# Tuning a minibinder against cytochrome c3

The starting design is an 87-residue helical minibinder, modelled against cytochrome c3 from Desulfatibacillum.

Target sequence: MKKRLVKRLIILCLLAMTWAAAGWAGDAKPLSREELDMIREISREIDSSPYLGGLHYQNGVSCQDCHGVPQPGWDDPPEAEQCLSCHESREALAKLFDKELARKWGNPHESHLGDLDCAVCHKGHLASTVYCLGCHTNAPFSIPGQ

Starting design: GKSKAENRRALEEFVAEKSKGAVKGRDVNKDYSFEELQDLVEVIKESMSKEEIQKLRDDLQKEGPKFSNDKYEFSVLALLFLLKKAL

The predicted pose of the binder on its target:
């Protein structure tokens, strides 16, 4: 009786492990040692980083608040929903933009290109760039974390 | 194999090509696996001097953000990291 119970528990554990392994193989692969080393380097530097991720981190915004997970990897980019959970809407951001610059040059948060991904301009761990300047070369726009 | 100049151009074209999809809003997050970037950097280590790799890294840090959305930020960061280890 104990041997049959142990055998059934082992089978159930093996089935659970195969289901979990199949989920991993279908959704995400584990990070390599070198990928983890890269993430540790980013984490070590974030507290003093001049980029947008550092500016947020210094104000109590965690890796999970931007990425949705505490240890982000290849498949864990921030989505607009995480940004807007605090910033409310593109419309709200547009209202905060300098009205004189918007009148002369257009509003970056009301782009004639439609709803651009936030990350087209806003980089967490690299210098942020104003994508609009590719065409509007003389616009005096700045962006946090540039 | 190929000359150092040919390998540098190939890397620059590879990074530029993979970055274009991000700007157009294409779903191209599969274009840059970490393993593929490791393989590319191994080729670079065999064909480029440390001075050339440093120059490439400096150029990538300056120009890489201009061609990426957030989905490709990880690829640029990975390249910068792997190139730093090659120095």
């Amino acid at each position: 009786m104990k041997k049959r119970l142990v055998k059934r528990l082992i089978i159930l554990c093996l089935l659970a492990m195969t289901w979990a392994a199949a989920g991993w193989a279908g959704d995400a692969k584990p990070l390599s040692r070198e990928e983890l080393d890269m993430i540790r380097e980013i984490s070590r530097e974030i507290d003093s980083s001049p980029y947008l991720g550092g500016l947020h981190y210094q104000n109590g915004v965690s890796c999970q608040d931007c990425h949705g997970v505490p240890q982000p990897g290849w498949d864990d980019p921030p989505e607009a929903e995480q940004c807007l959970s605090c910033h409310e809407s593109r419309e709200a951001l547009a209202k905060l933009f300098d009205k004189e610059l918007a009148r002369k040059w257009g509003n970056p948060h009301e782009s004639h290109l439609g709803d651009l991904d936030c990350a087209v301009c806003h980089k967490g761990h690299l210098a942020s760039t104003v994508y609009c300047l590719g065409c509007h070369t003389n616009a005096p726009f700045s962006i946090p974390g540039q | 194999g190929k000359s150092k100049a040919e390998n540098r151009r190939a890397l620059e074209e590879f990074v530029a090509e993979k970055s274009k999809g991000a700007v157009k809003g294409r779903d191209v997050n599969k274009d840059y696996s970490f393993e593929e970037l490791q393989d590319l950097v191994e080729v670079i280590k065999e064909s480029m001097s440390k001075e050339e790799i440093q120059k490439l890294r400096d150029d990538l840090q300056k120009e890489g953000p201009k061609f990426s959305n957030d989905k490709y930020e990880f690829s640029v960061l990975a390249l910068l990291f792997l190139l730093k280890k090659a120095l």

The binder leans mostly on its fourth helix. Its F74 and F81 flank target M38, its L77 rests on target H125 and L126, and its E73 hydrogen-bonds to the backbone of target G124 and H125. Binder K84 and K85 form salt bridges with target E41 and E34. The loop before this helix lies along target V120, K123 and L126, while F34 and Q38 on the binder's second helix meet target E34.

All structures here are computed, and each mutation's effect is inferred from predictions, not measured. Every trial mutates the working design, the best so far, and is compared with it.

Trial 1. K24Y and E35K leave computed binding about the same. Binder position 24, in a loop, has no stable contact as either lysine or tyrosine. Binder E35, on the second helix, only grazes target K29, and the lysine finds no lasting partner. Neither site seems to contribute much in this pose, and the mutations are dropped.

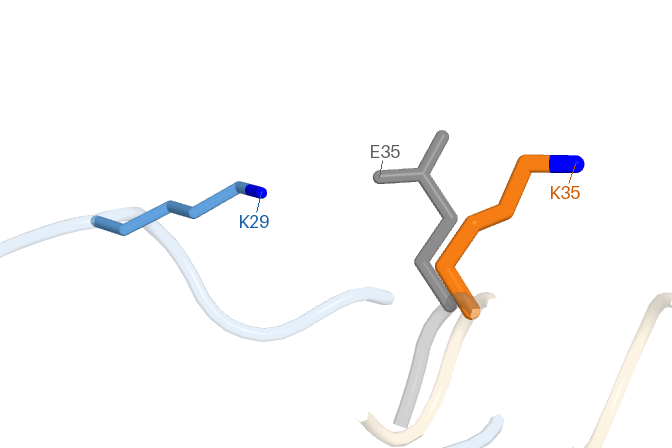
Binder mutation E35K near target K29, with the old side chain in gray, the new one in orange and target residues in blue. In every panel, a dashed line is a polar contact in that particular model; only those that persist from model to model count as bonds in the text.

Trial 2. With Y32F, Q61F, K71E and K84R, the variant underperforms in silico. The binder settles differently: F61 packs against target Y51, which the glutamine only brushed, and R84 keeps the salt bridge to target E41. F32 gives up a faint touch on target W74, and position 71 stays out of contact. These contacts do not explain the decline, and the starting design stays.

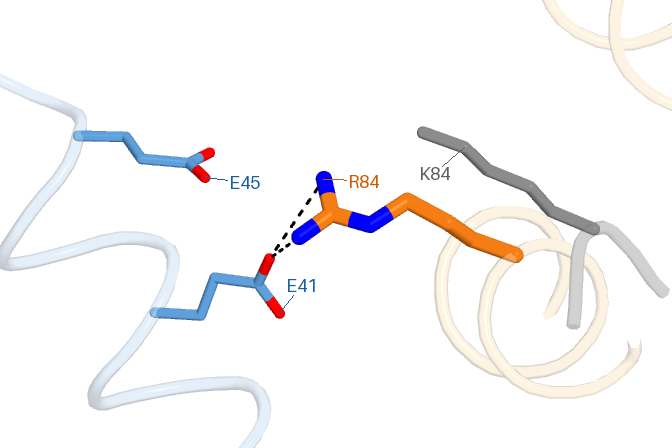
K84R with target E41 and E45, the old binder overlaid on the new pose.

Trial 3. F34M and K66G are predicted to destabilize the complex. Binder F34 covers target E34 and E35, whereas methionine reaches only E34, and G66 loses a marginal touch on target T129. Binder S68 and D70 gain some packing, but S68's backbone hydrogen bond to target K123 and K85's salt bridge both go. Losing the broad ring may matter, as may a more flexible loop. Neither mutation is kept.

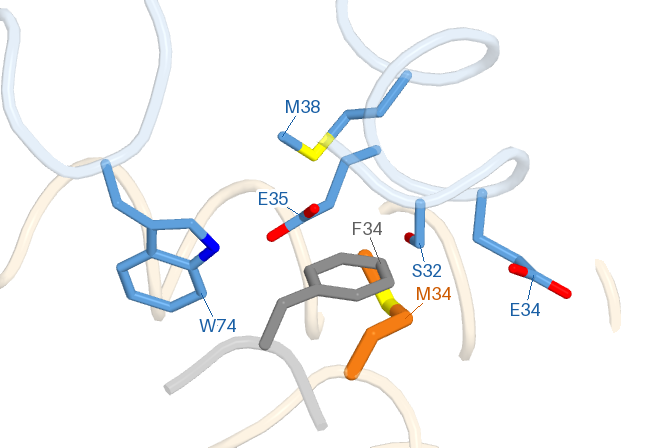
F34M beside target S32, E34, E35, M38 and W74.

Trial 4. F34G and E73K send computed binding sharply down, and no reliable pose emerges. Glycine removes the ring that lay on target E34 and E35. Binder E73 had hydrogen-bonded to the backbone of target G124 and H125, and a lysine side chain cannot accept such bonds. It would also bring positive charge near target K123. Either change could be responsible, and both are discarded.

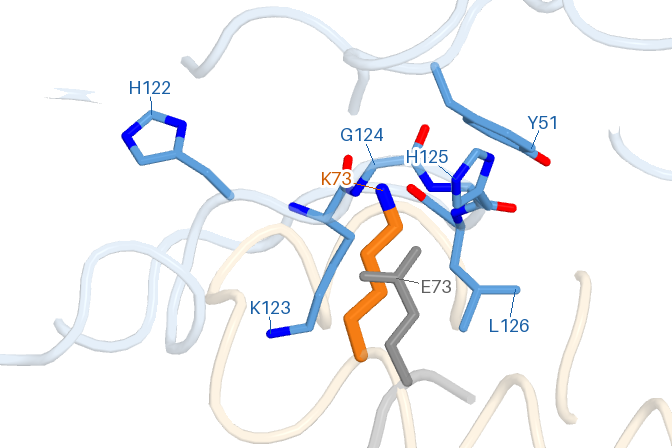
E73K near target K123, G124, H125 and L126, the variant overlaid on the earlier pose.

Trial 5. For D70G and F81L, the predicted effect is strongly negative. The binder can no longer be placed with confidence. Its F81 had spread across target E34, D37, M38 and E41, a surface that leucine probably covers less well. Its D70 had rested on target A119, and glycine removes that side chain while potentially loosening the start of the fourth helix. The working design is unchanged.

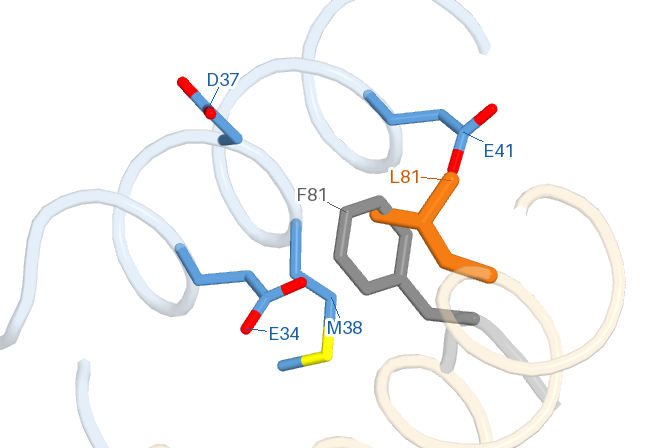
F81L against target E34, D37, M38 and E41, the variant overlaid on the earlier pose.

Trial 6. F34N, K71F, L77F and L80I are expected to hurt badly. The pose becomes uncertain, so only the old contacts offer clues. Binder K71 had no steady partner and L80 hardly reached target L126. Likelier causes are the small, polar asparagine replacing F34, or a rigid ring crowding the spot where L77 met target H125 and L126. None is retained.

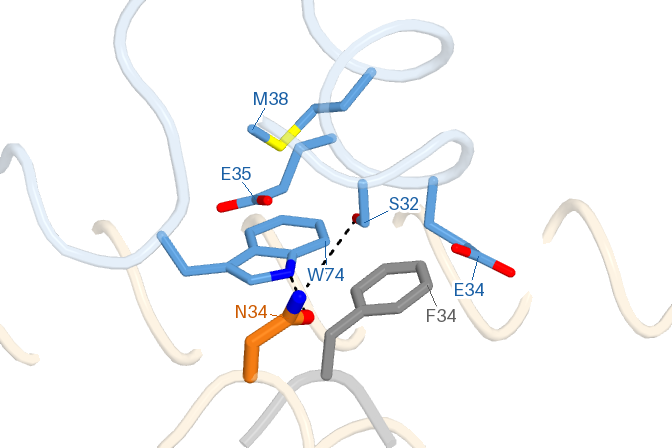
F34N with target S32, E34, E35, M38 and W74.

Trial 7. Combining A22S, P65N, D70P and K71Y is predicted to stabilize the complex. In a shifted pose, binder N65 trades proline's packing on target K123 and L126 for contact with A127 and T129, including a hydrogen bond to the A127 backbone. Binder P70 keeps target A119 and adds P77; proline often suits the start of a helix. Binder Y71 lies against target W74, D75 and P77, where lysine had no steady contact.

The backbone bond to target K123 passes from binder S68 to F67, and position 22 stays off the interface. Better coverage around target P77 is a plausible benefit, though no mutation is tested alone. This becomes the working design.

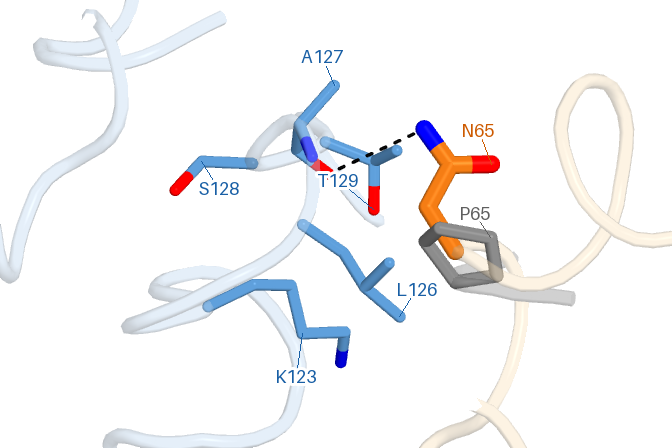
P65N alongside target K123, L126, A127, S128 and T129.

Trial 8. S68H and F74L push computed binding up. Binder H68 keeps serine's contact with target V120 and extends to Y131. Binder L74 touches the same target residues as phenylalanine did: M38, G73 and W74. As the pose adjusts, binder R26 hydrogen-bonds to the backbone of target P78, E73 packs on target H125, and F34 reaches target W74, which Y71 leaves. The smaller leucine may let the surfaces settle together, or histidine's reach may matter more. Both are carried forward.

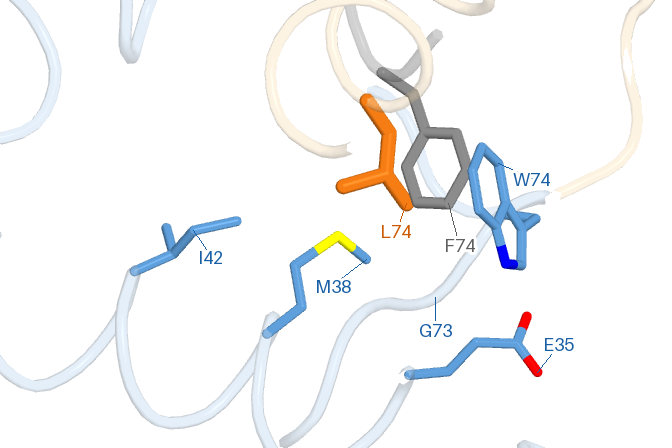
F74L among target E35, M38, I42, G73 and W74.

Trial 9. The H68K and L77A variant underperforms by a wide margin in silico. It has no dependable pose. Binder L77 had been packing against target I42, H125 and L126, and alanine probably leaves a gap there. Lysine also replaces the ring lying on target V120 and Y131 with a flexible, charged chain. Both mutations are dropped.

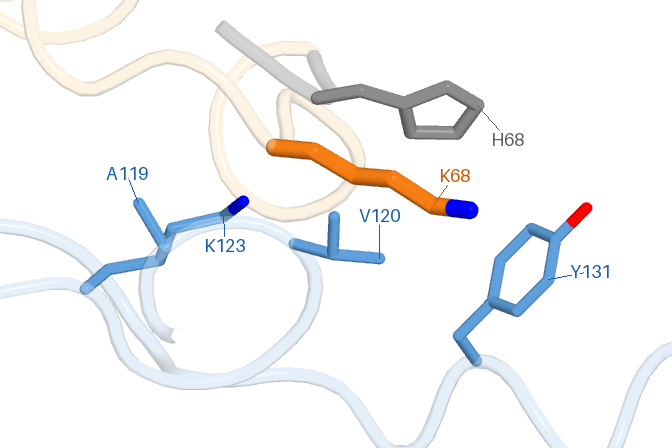
H68K near target A119, V120, K123 and Y131, the variant overlaid on the earlier pose.

Trial 10. K24M, R26K, F34M and Y71D are predicted to destabilize the complex greatly. Binder M24 still touches target L113 but lacks lysine's hydrogen bond to its backbone. K26 loses arginine's salt bridges to target E79 and D117 and its bond to P78, suggesting that positive charge alone is not enough. M34 keeps target E34 and W74 but not E35 or M38, and D71 no longer packs on target D75 and P77, perhaps repelled by the former.

The binder shifts, and although its L37 reaches target W74, its N65 and F67 lose contacts too. The working design stands.

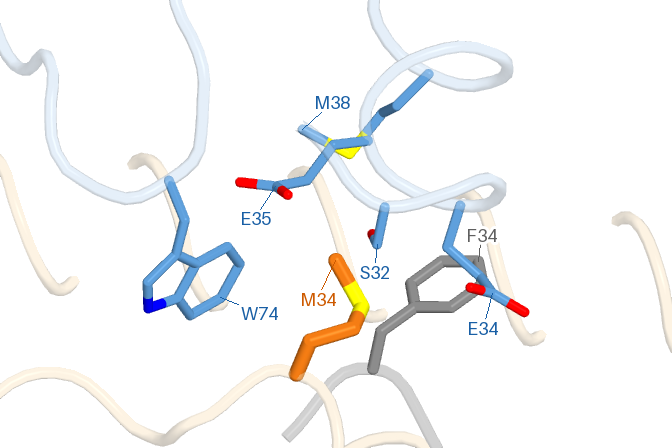
F34M and the surrounding target residues S32, E34, E35, M38 and W74.

Trial 11. The predicted effect of V23P, Q38M, H68L and Y71H is negative. Binder P23 keeps its backbone bond with target D117 and its packing on L116 and Y131, but both it and L68 lose target V120. Binder M38 merely packs on target E34, where glutamine made a hydrogen bond. H71 keeps target P77 and exchanges D75 for a bond to the W74 backbone. Binder R26, Q61 and F81 each give up some contact as well. Small losses seem to add up, and the set is dropped.

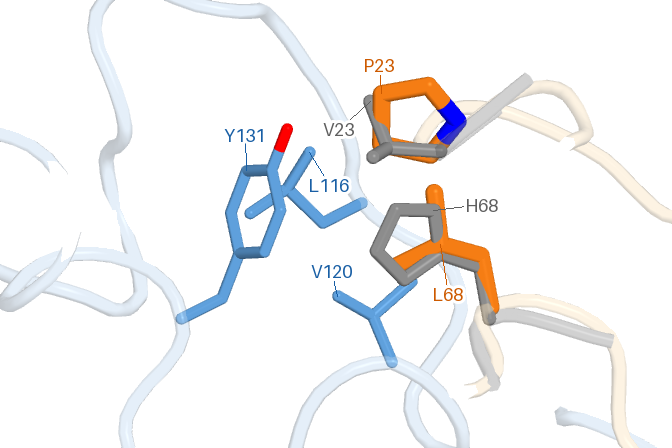
V23P and H68L beside target L116, V120 and Y131.

Trial 12. With Q38N, Y71F, L77S and F81M, computed binding falls steeply. No convincing placement remains. Serine puts a small polar group against target I42 and L126, and methionine removes the flat ring over target M38. These look more disruptive than shortening binder Q38, the partner of target E34, or removing Y71's hydroxyl, but the effects cannot be separated. None carries forward.

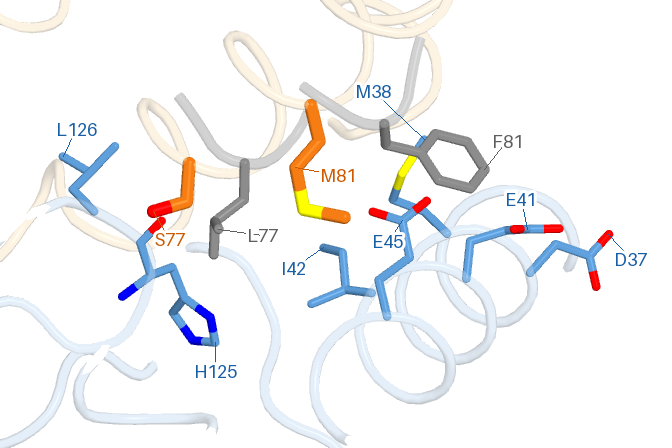
F81M and L77S with target D37, M38, E41, I42, E45, H125 and L126.

Trial 13. A16R and D59E are expected to hurt. These positions, on the binder's first and third helices, have no stable target contact before or after. Yet binder Q61 loses its hydrogen bond to target Y51, and K84 its salt bridge to target E45. The effect may be indirect, as local contacts offer no explanation. Both are discarded.

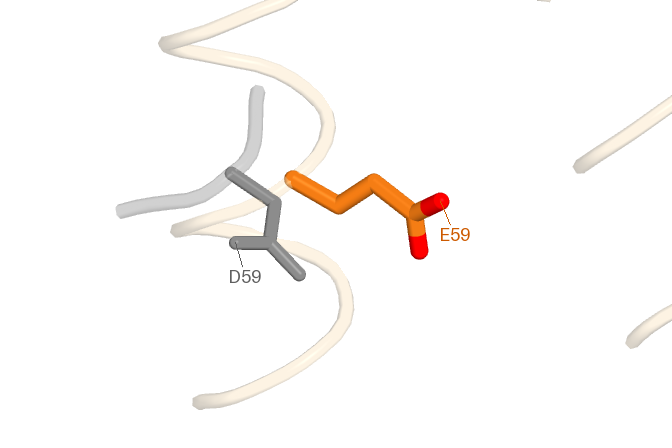
D59E on the binder, with no target residue close enough to draw.

Trial 14. Q61E and L77A have a large negative predicted effect. The pose is again unresolved. Binder Q61 had hydrogen-bonded to target Y51, and glutamate keeps its shape while adding charge and losing the ability to donate a bond. L77A recurs from trial 9 with a different partner and a similar result, which points toward lost packing on target I42, H125 and L126 without proving it. The working design is retained.

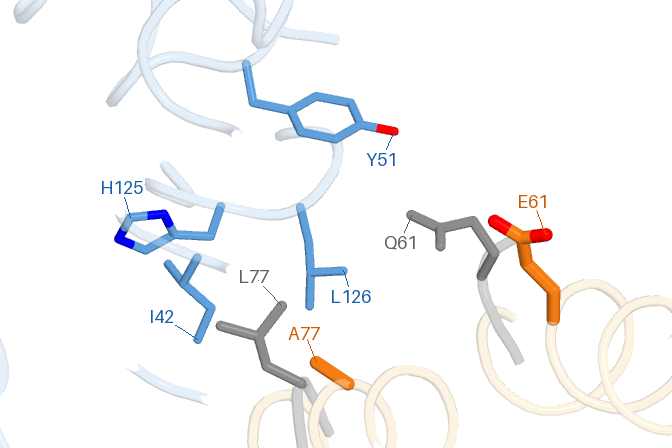
L77A and Q61E with target I42, Y51, H125 and L126, the variant overlaid on the earlier pose.

Trial 15. A variant with K24Q, P70E, L74E and L77F heavily underperforms in silico. Its placement is unreliable. Glutamate at binder position 74 puts charge against target M38 and W74, where both phenylalanine and leucine could sit, and F77 may be too bulky. Binder K24's bond to target L113 and P70's packing on target P77 and A119 are also put at risk. All four are dropped.

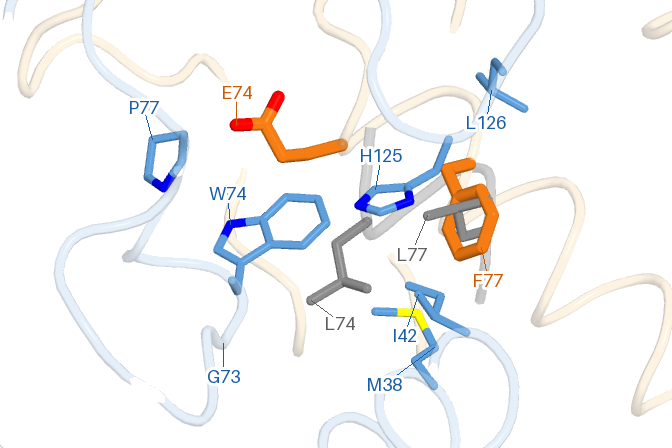
L77F and L74E among target M38, I42, G73, W74, P77, H125 and L126.

Trial 16. Computed binding drops markedly with K24R and L82N, leaving no trustworthy pose. Binder K24 had bonded to the backbone of target L113, and arginine may not fit that geometry. Tyrosine appeared tolerable here in trial 1, but that was before the contact existed. Binder L82 only skims target E34, so asparagine might instead disturb the binder's own helix packing. The cause is unclear, and neither is kept.

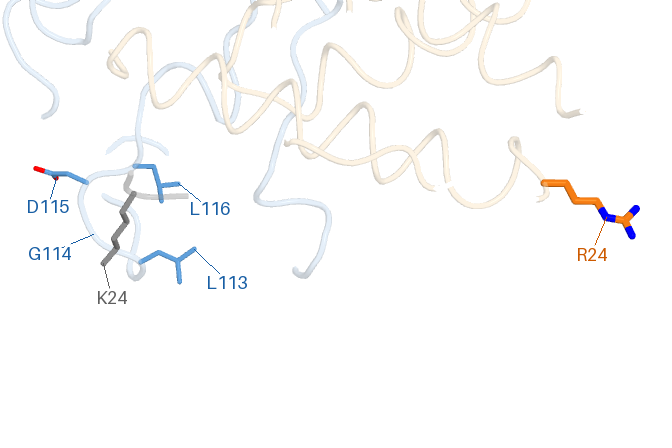
K24R near target L113, G114, D115 and L116, the variant overlaid on the earlier pose.

The best design overall comes from trial 8 and carries A22S, P65N, S68H, D70P, K71Y and F74L. It far outperforms the start in silico, with a confidently predicted interface.

Final design: GKSKAENRRALEEFVAEKSKGSVKGRDVNKDYSFEELQDLVEVIKESMSKEEIQKLRDDLQKEGNKFHNPYYELSVLALLFLLKKAL

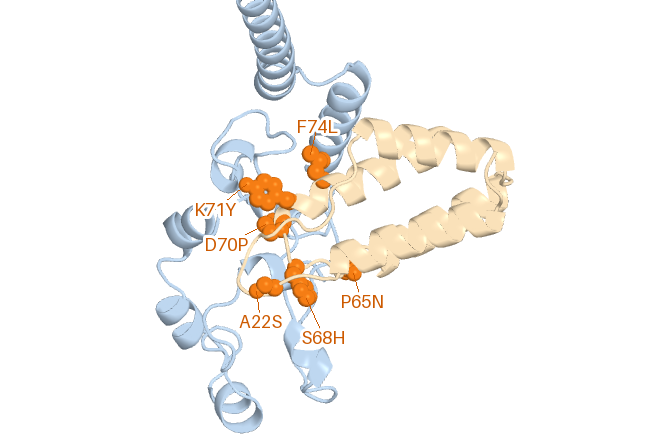
The final complex, with the target in pale blue, the binder in pale orange and side chains that differ from the start as orange spheres.

So what does this target want? Mutations always came in groups, so single-position preferences remain inferences. The predictions favor a hydrophobic face on the binder's fourth helix: leucine at 74 against target M38 and W74, leucine at 77 against target I42, H125 and L126, and phenylalanine at 81 over target M38. Binder F34 adds another broad ring nearby. At the helix's start, P70 and Y71 cover target P77, while binder H68 and V23 share target V120 and Y131.

Around this center, the predictions favor well-placed polar groups. Binder E73, N65 and K24 bond to exposed target backbone, as does the main chain of V23 and F67. Binder Q38 and Q61 bond to target E34 and Y51, and binder R26, K84 and K85 pair with the target's acidic side chains.

The changes to avoid, by these predictions, are shrinking or enlarging binder L77, removing the rings at 34 and 81, placing negative charge at 71 or 74, and reversing the charge at 73. Even swaps between lysine and arginine, or mutations away from the interface, appear in variants with lower computed binding.